The binder covers the strands of a Bacillus HPr family phosphocarrier protein, along with its N-terminus and nearby loops, a surface that mixes hydrophobic and charged side chains.

Target sequence: MKVIQSKTLTYKEPINLEKINEFFNKIKSYQFNLFLSKQGLLTNGKTLASLVSFFLILKQGDSFMLILEGKDANQALESFLDFF

Starting antibody Fv: VH: EVQLQESGPSLVKPSQTLSLTCSVTGDSITSDYWSWIRKFPGNKLEYMGYISLEGDTAYHPSLKSRISITRDTSKNQHYLQLSSVTTEDTATYYCANGLGKYWGEGTLVTVSA VL: DIVLTQSPATLSVTPGDSVSLSCRASQSIEILLHWYQQKSHESPRLLIKYASLLLSGIPSRFSGSGSGTDFTLSINSVETEDFGMYFCQQVKDEISTFGGGTKLEIK

This is the structural model for those sequences.
């Protein structure tokens, strides 16, 4: 199990505010730090506002990366892939 | 605050087993990953391996036949064993947490006849 | 294995100079690169995570940039406390690797 979990994803279906809110609430149920990256630009997933801002700049077909670090990261990654 | 301290012998003879202890205070060793890193003469760093918060291990491929990282949760310690050492294993040995924020002070181990 | 090549090996500067240290990866590691400082007789100190994230307590004169294979650590107006070794670390692989280091020394 890696200390840092990461996965590059394709943004196939734009997610709405309700999905982003569900994602944020799921993040808060784990003990890890989440980061999102597009083309080298890093966003901290600490707040709902930062997540909304990140997904607003994505276009359908864009690649982005999830980075998870901390206690629950291994358990959380696969469940987060369901949101995308 | 999390603090780490390496301990063990500073001199080991070739072909023996190098054994080091990392004592952790300020957190339980079951709450993080714990790594061993060594720094050779000439300032080269090598990531040797880790033990996970669940007790699973992973090792550098070049060391896999000689390395063992273990832990004792009741003493809040983790351990490095490196067998069949040569003079090329002379280095300063560090323990660190998995994300690399907390490091021990390091201990110099010299392998010499 | 992912090889990290740091350059220059040694960089001699006067306090107040601004400098850039290079780390190049043998294959893309996206942004999965950390930077450490190690002064004489001290343990490594994590400065930057994920190419550009400055850790709390690290002076703002330090910054990081890059993605893919080419990464830069910048120090704006070097201070006397900054002299020492600087290492990059890739964290893409389960077993990470370090660059060979850059020594920042007083001219």
């Amino acid at each position: 199990m890696k200390v840092i979990q990461s996965k590059t994803l394709t943004y196939k279906e734009p997610i709405n505010l309700e999905k982003i809110n569900e994602f944020f609430n799921k993040i808060k149920s784990y003990q890890f730090n989440l980061f999102l990256s597009k083309q080298g630009l890093l966003t901290n997933g600490k707040t709902l506002a930062s997540l909304v801002s990140f997904f607003l700049i994505l276009k359908q077909g864009d690649s982005f990366m999830l980075i998870l670090e901390g206690k629950d990261a291994n358990q959380a990654l696969e469940s987060f892939l369901d949101f995308f | 605050e999390v603090q780490l301290q390496e301990s063990g012998p500073s001199l080991v003879k070739p072909s023996q087993t190098l054994s080091l202890t990392c004592s952790v205070t300020g957190d339980s060793i079951t709450s993080d990953y714990w790594s061993w890193i060594r720094k050779f003469p000439g300032n080269k760093l090598e990531y040797m391996g880790y033990i996970s918060l669940e007790g699973d291990t992973a090792y550098h491929p070049s060391l896999k036949s000689r390395i063992s990282i273990t832990r004792d949760t009741s003493k809040n310690q983790h351990y490095l064993q490196l067998s069949s050492v040569t003079t090329e294993d002379t280095a300063t040995y560090y323990c660190a947490n998995g994300l690399g924020k907390y490091w021990g002070e390091g201990t110099l181990v010299t392998v010499s006849a | 294995d992912i090889v990290l090549t740091q350059s220059p090996a040694t960089l001699s500067v006067t306090p107040g100079d601004s400098v850039s240290l290079s780390c190049r990866a043998s294959q893309s590691i996206e942004i999965l690169l950390h930077w450490y400082q190690q002064k004489s007789h001290e343990s490594p100190r994590l400065l930057i995570k994920y190419a550009s994230l400055l850790l709390s307590g690290i002076p703002s004169r330090f910054s990081g940039s890059g993605s893919g294979t080419d990464f830069t650590l910048s120090i704006n107006s070097v201070e006397t406390e900054d002299f020492g070794m600087y290492f990059c670390q890739q964290v893409k692989d389960e077993i990470s690797t370090f660059g060979g280091g850059t020594k920042l020394e007083i001219k």

All structures and binding outcomes here come from computation, and none is measured. Binder residues are marked HC (heavy chain) or LC (light chain), and unmarked residues belong to the target. Numbering is sequential along each chain. The starting design is the first running best.

Is LC L53Y likely to strengthen binding?

Result: No, it is predicted to be about neutral. In CDR-L2, LC Leu53 rests against Phe35 and Leu42. Tyrosine keeps that packing and adds a hydrogen bond to Asn44, but LC Glu94 loses its bond to the Met1 backbone. Gain and loss may cancel, and the leucine stays.

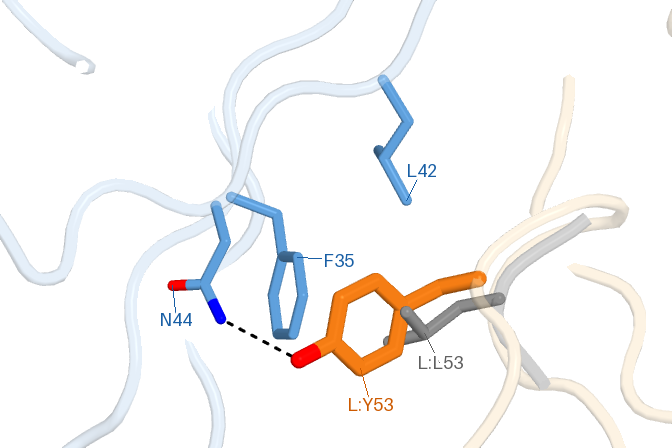
LC L53Y beside Phe35, Leu42 and Asn44, with the old side chain gray, the new one orange and target residues blue. In every panel, a dashed line is a polar contact in that particular model; the description keeps to bonds found in a majority of the models.

Could HC G98Q/LC K49Y boost predicted affinity for the target?

Result: No, it is predicted to reduce binding sharply. HC Gly98 in CDR-H3 only grazes Val3, while the framework residue LC Lys49 forms a salt bridge with Glu69. The variant cannot be placed reliably on the target. Losing the charge pair is a plausible cause, though the glutamine may also contribute.

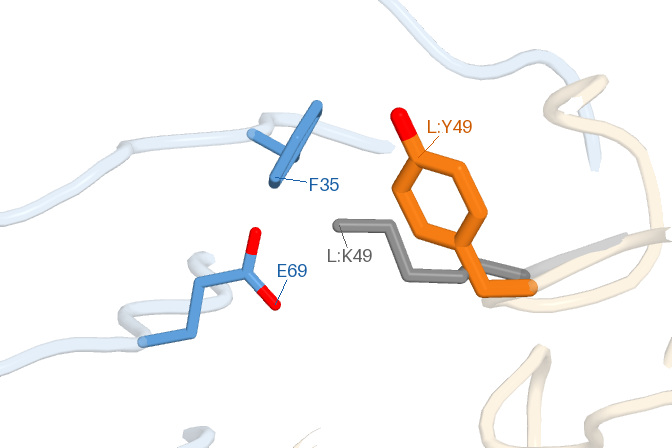
LC K49Y near Phe35 and Glu69, with the variant laid onto the earlier pose.

Suppose someone swaps in LC I31H. Would that be an upgrade for binding?

Result: No, a predicted downgrade. LC Ile31 in CDR-L1 packs against Gly40 and Ile67. Histidine leaves Ile67 and hydrogen-bonds to Ser37 and the Gly40 backbone. Packing around the N-terminus grows, but HC Tyr50, LC Lys92 and LC Glu94 lose their hydrogen bonds there. The new polar contacts apparently do not repay these losses.

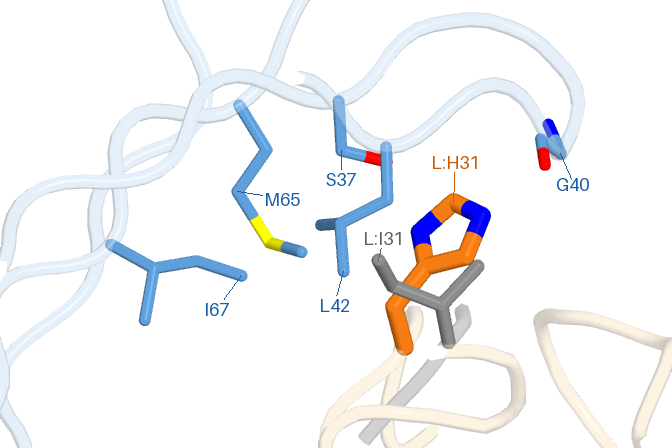
LC I31H among Ser37, Gly40, Leu42, Met65 and Ile67.

Would LC Y50R tighten or loosen the grip on the target?

Result: Loosen it greatly, the prediction says. LC Tyr50 in CDR-L2 lies against Ile4, Phe35, Leu42, Ile67 and Glu69, and hydrogen-bonds to that glutamate. With arginine, no dependable pose emerges. Arginine could in principle pair with Glu69, but a flexible, charged side chain seems a poor substitute for a ring in such hydrophobic surroundings.

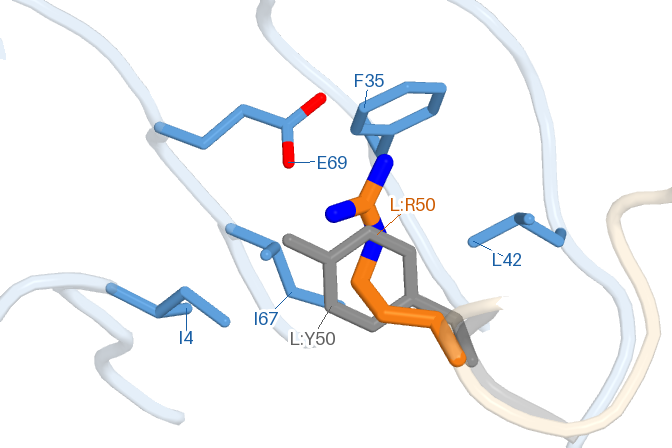
LC Y50R laid onto the earlier pose, with Ile4, Phe35, Leu42, Ile67 and Glu69.

Is LC K49V/LC K92D likely to strengthen binding?

Result: No, it is expected to weaken it severely. Valine cannot make the salt bridge from LC Lys49 to Glu69. LC Lys92 in CDR-L3 bonds to Lys2 through its backbone, which aspartate could in principle still do. That casts suspicion on the valine, but the pose becomes uncertain and neither change is tested alone.

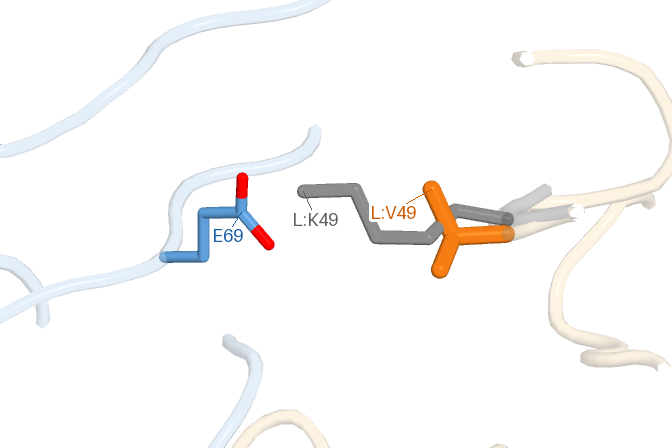
LC K49V near Glu69, with the variant laid onto the earlier pose.

Could HC Y33L/LC L32Y raise affinity?

Result: No, the computed affinity falls a great deal. HC Tyr33 in CDR-H1 covers Lys2 and Val3, and LC Leu32 in CDR-L1 sits against Met65 and Ile67. The variant has no trustworthy binding position. Removing a ring from the first site, crowding one into the second, or both could be responsible.

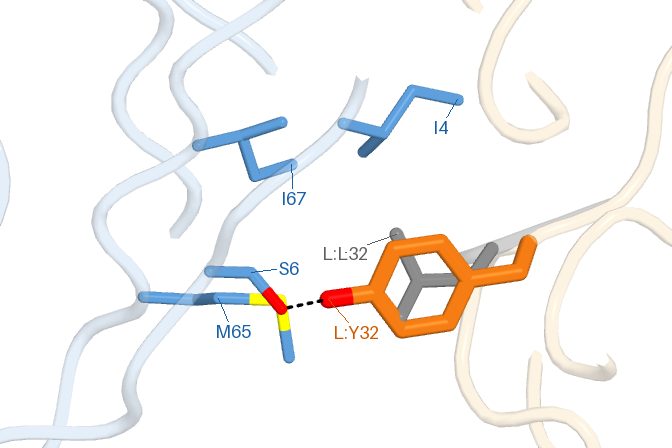
LC L32Y with Ile4, Ser6, Met65 and Ile67.

Suppose HC L99D goes in. Would that be an upgrade?

Result: No, the model calls it a downgrade. HC Leu99 in CDR-H3 nestles against Val3, Ile4 and Glu69. Aspartate gives up that packing and brings a negative charge close to Glu69, so lost hydrophobic contact and repulsion probably both count against it.

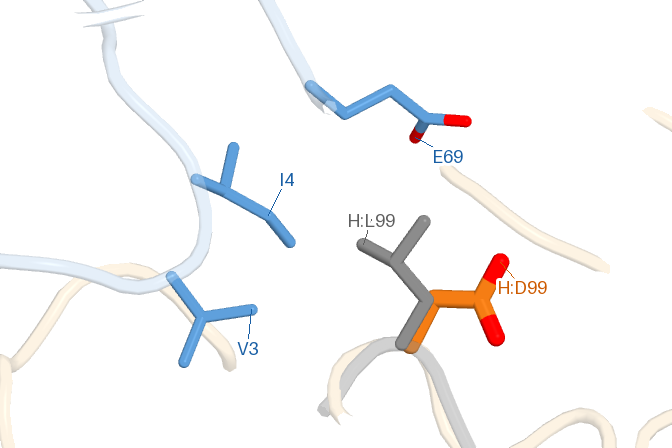
HC L99D beside Val3, Ile4 and Glu69.

Would HC Y50I/LC Y50R tighten or loosen the grip?

Result: It is expected to loosen it drastically. HC Tyr50 in CDR-H2 touches Val3 and hydrogen-bonds to the Met1 backbone, a bond isoleucine's side chain cannot make. LC Tyr50 again gives up its ring, and no convincing pose is found. Since LC Y50R does this by itself, the variant says little about the HC change.

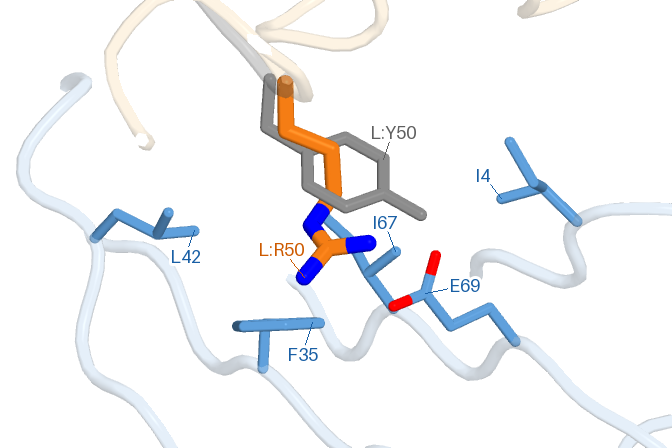
LC Y50R against Ile4, Phe35, Leu42, Ile67 and Glu69, with this variant laid onto the earlier pose.

Is HC Y33R likely to strengthen binding?

Result: No, it is predicted to weaken it. Arginine lies along Lys2 and Val3 as the tyrosine does. Elsewhere, LC Ile31 picks up Leu42 and LC Glu94 loses its bond to the Met1 backbone. These shifts do not clearly explain the drop, although a positive charge may be unwelcome beside Lys2.

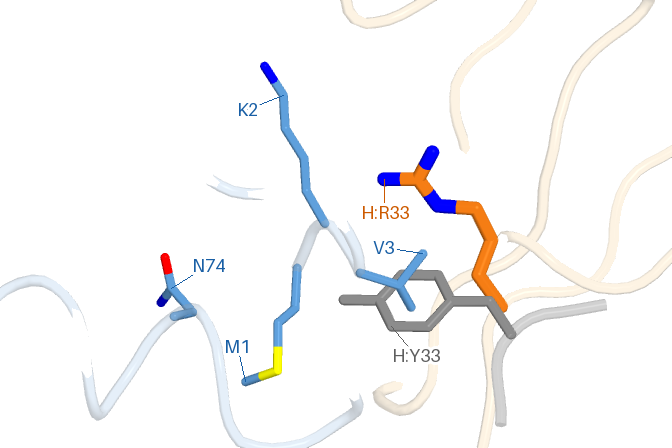
HC Y33R with Met1, Lys2, Val3 and Asn74.

Could HC S31N/HC L53Y boost affinity?

Result: Yes, it is expected to boost binding. HC Ser31 in CDR-H1 has no lasting contact, and asparagine there just brushes Lys71. In CDR-H2, HC Leu53 packs on Lys71, and tyrosine keeps that contact while reaching Met1 and hydrogen-bonding to the Asp72 backbone. The HC Thr30 backbone now bonds to Lys71, and HC Tyr33 packs on Met1 and bonds to its backbone. A fuller hold on this loop and the N-terminus may explain the gain, though the credit cannot be divided. Both changes enter the running best.

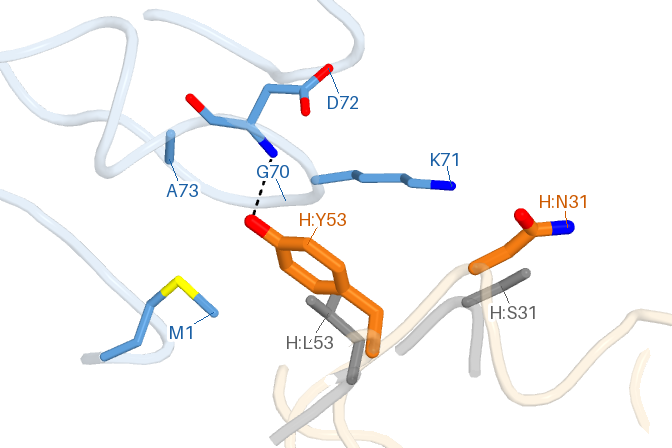
HC L53Y and HC S31N with Met1, Gly70, Lys71, Asp72 and Ala73.

Suppose someone now swaps in HC Y53R. Would that be an upgrade for binding?

Result: No, a computed downgrade. Arginine still touches Lys71, and it packs on Gly70 and bonds to its backbone, but the tyrosine's contacts with Met1 and Asp72 disappear. So does the bond from HC Thr30 to Lys71. An uncharged side chain seems the better neighbor for that lysine.

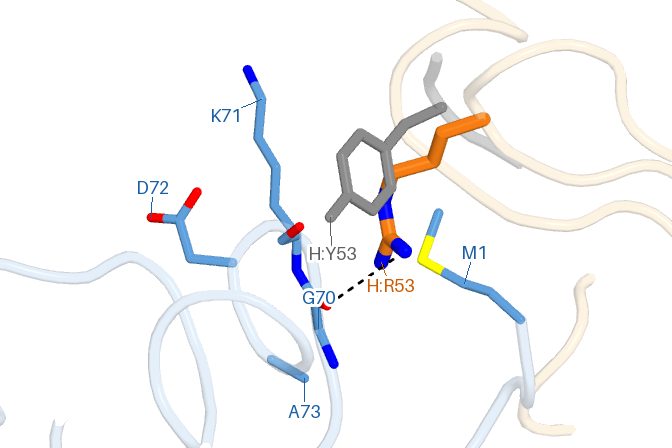
HC Y53R with Met1, Gly70, Lys71, Asp72 and Ala73.

Would HC Y50G/LC Y50G tighten or loosen the grip?

Result: Loosen it, and by a wide margin in the prediction. Glycine removes both the HC ring that meets Met1 and Val3 and the LC ring that covers the hydrophobic patch beside Glu69. The model cannot settle on a pose, plausibly because so much contact surface is gone, but the share of each change is unknown.

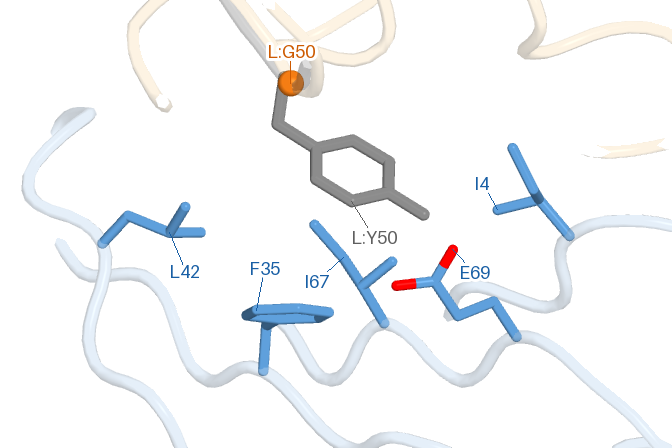
LC Y50G laid onto the earlier pose, with Ile4, Phe35, Leu42, Ile67 and Glu69.

Is HC L99S/LC E30S likely to strengthen binding?

Result: No, the modelled binding weakens. Serine at HC 99 keeps no stable hold on Val3, Ile4 or Glu69. In CDR-L1, LC Glu30 packs on Met65, which serine hardly reaches. HC Glu54 also loses contact with Met1. Both shorter side chains appear to leave gaps, and either could drive the loss.

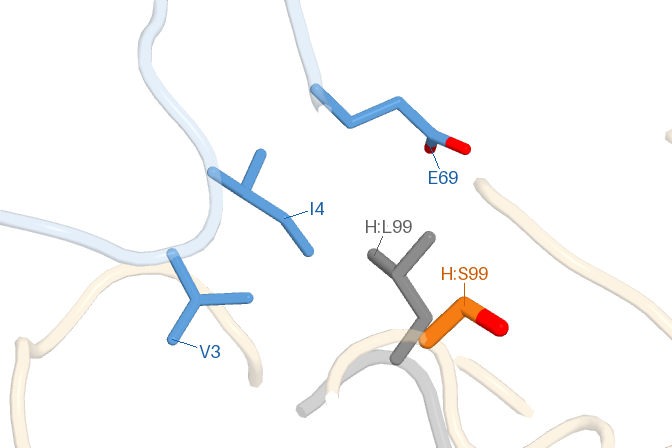
HC L99S beside Val3, Ile4 and Glu69.

Could HC G98D increase affinity for the target?

Result: Yes, it is predicted to do so. Where glycine only skims Val3, aspartate packs against it. Meanwhile, HC Tyr33 loses a bond to the Lys2 backbone, HC Tyr50 leaves Val3 and HC Tyr53 leaves Met1. Filling space beside Val3 may help, but the contacts alone do not account for the gain. The change joins the running best.

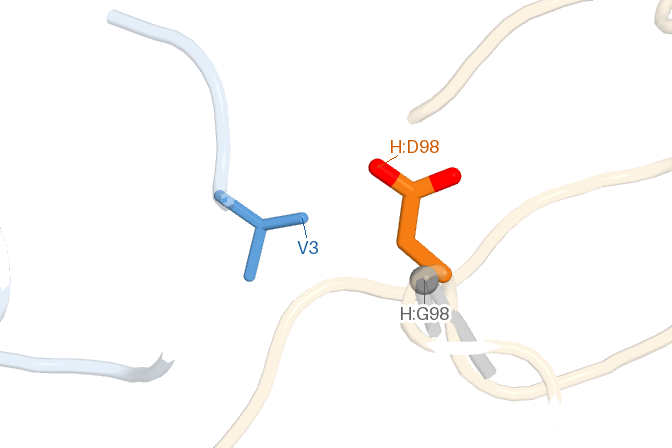
HC G98D beside Val3.

Suppose HC L99F is introduced. Would that be an upgrade?

Result: No, a steep predicted downgrade. Phenylalanine keeps Val3 and Glu69 but trades Ile4 for Gly70. HC Thr30 and HC Asn31 lose their hydrogen bonds to Lys71, and HC Tyr33 loses its bond to the Met1 backbone. The ring is probably too bulky for this site, so hydrophobicity alone is not enough.

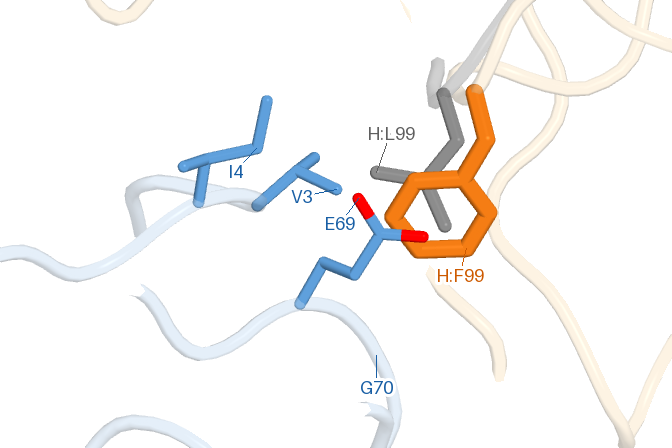
HC L99F with Val3, Ile4, Glu69 and Gly70.

Would HC L99F/LC E30D tighten or loosen the grip?

Result: Loosen it considerably, according to the model. Here phenylalanine retains only Ile4 of the leucine's partners. LC Glu30 hydrogen-bonds to Thr8 in the running best, and the shorter aspartate loses that bond while staying against Met65. HC L99F is already very costly alone, so the effect of the aspartate remains unclear.

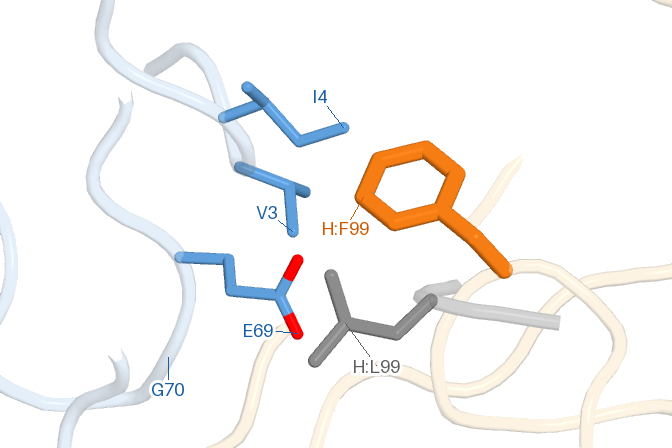
HC L99F in the paired variant, with Val3, Ile4, Glu69 and Gly70.

Is LC L53I/LC V91F likely to strengthen binding?

Result: No, it is expected to weaken it greatly. Isoleucine keeps the leucine's contacts with Phe35 and Leu42, and phenylalanine in CDR-L3 touches Ile4 just as LC Val91 does. Farther away, HC Tyr53 engages Gly70 and HC Thr30 loses its bond to Lys71. The contacts do little to explain so large a fall. Crowding by the new ring is one possibility, but the changes are not separated.

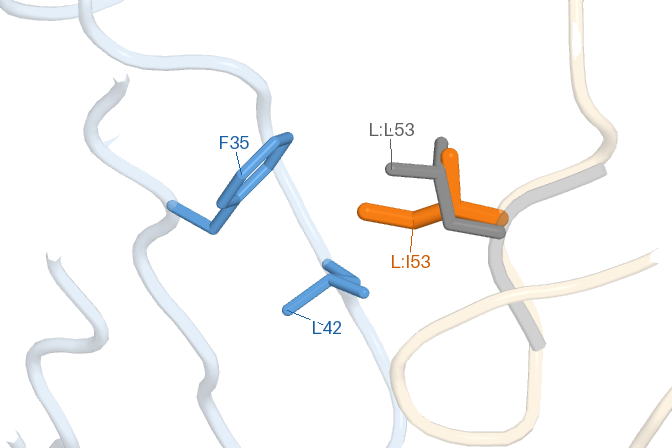
LC L53I beside Phe35 and Leu42.

The best design overall carries HC S31N/HC L53Y/HC G98D and the original LC. It is predicted to bind better than the start, with a confidently modelled interface.

Final sequence: VH: EVQLQESGPSLVKPSQTLSLTCSVTGDSITNDYWSWIRKFPGNKLEYMGYISYEGDTAYHPSLKSRISITRDTSKNQHYLQLSSVTTEDTATYYCANDLGKYWGEGTLVTVSA VL: DIVLTQSPATLSVTPGDSVSLSCRASQSIEILLHWYQQKSHESPRLLIKYASLLLSGIPSRFSGSGSGTDFTLSINSVETEDFGMYFCQQVKDEISTFGGGTKLEIK

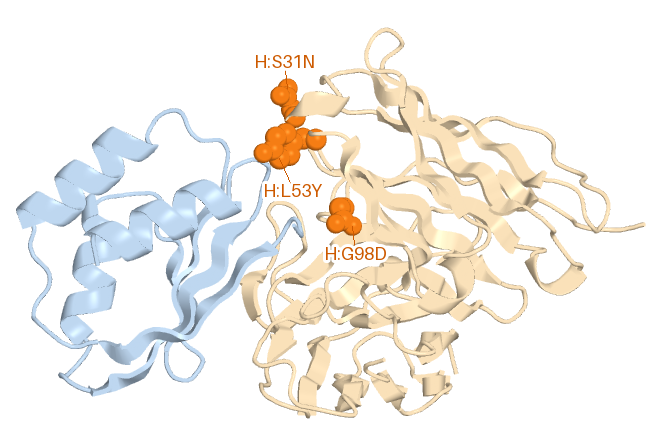
The whole final complex, with the target pale blue, the binder pale orange and side chains that differ from the start as orange spheres.

The predictions favor close-fitting, largely hydrophobic cover over the target's strands. That means tyrosine at LC 50, spanning Ile4, Phe35, Leu42, Ile67 and Glu69, and leucine at HC 99, against Val3 and Ile4. Aliphatic side chains at LC 31, 32, 53 and 91 complete the patch, with tyrosine also tolerated at LC 53. Glu69 appears to want its salt bridge from LC Lys49, although that lysine is only ever replaced alongside another change.

Around the N-terminus and the Lys71 loop, the predictions favor tyrosines at HC 33, 50 and 53, hydrogen bonds from HC Asn31 and the HC Thr30 backbone, and aspartate over glycine at HC 98. They argue against arginine at HC 33, HC 53 or LC 50, against histidine at LC 31, and against an acidic or bulky aromatic side chain at HC 99.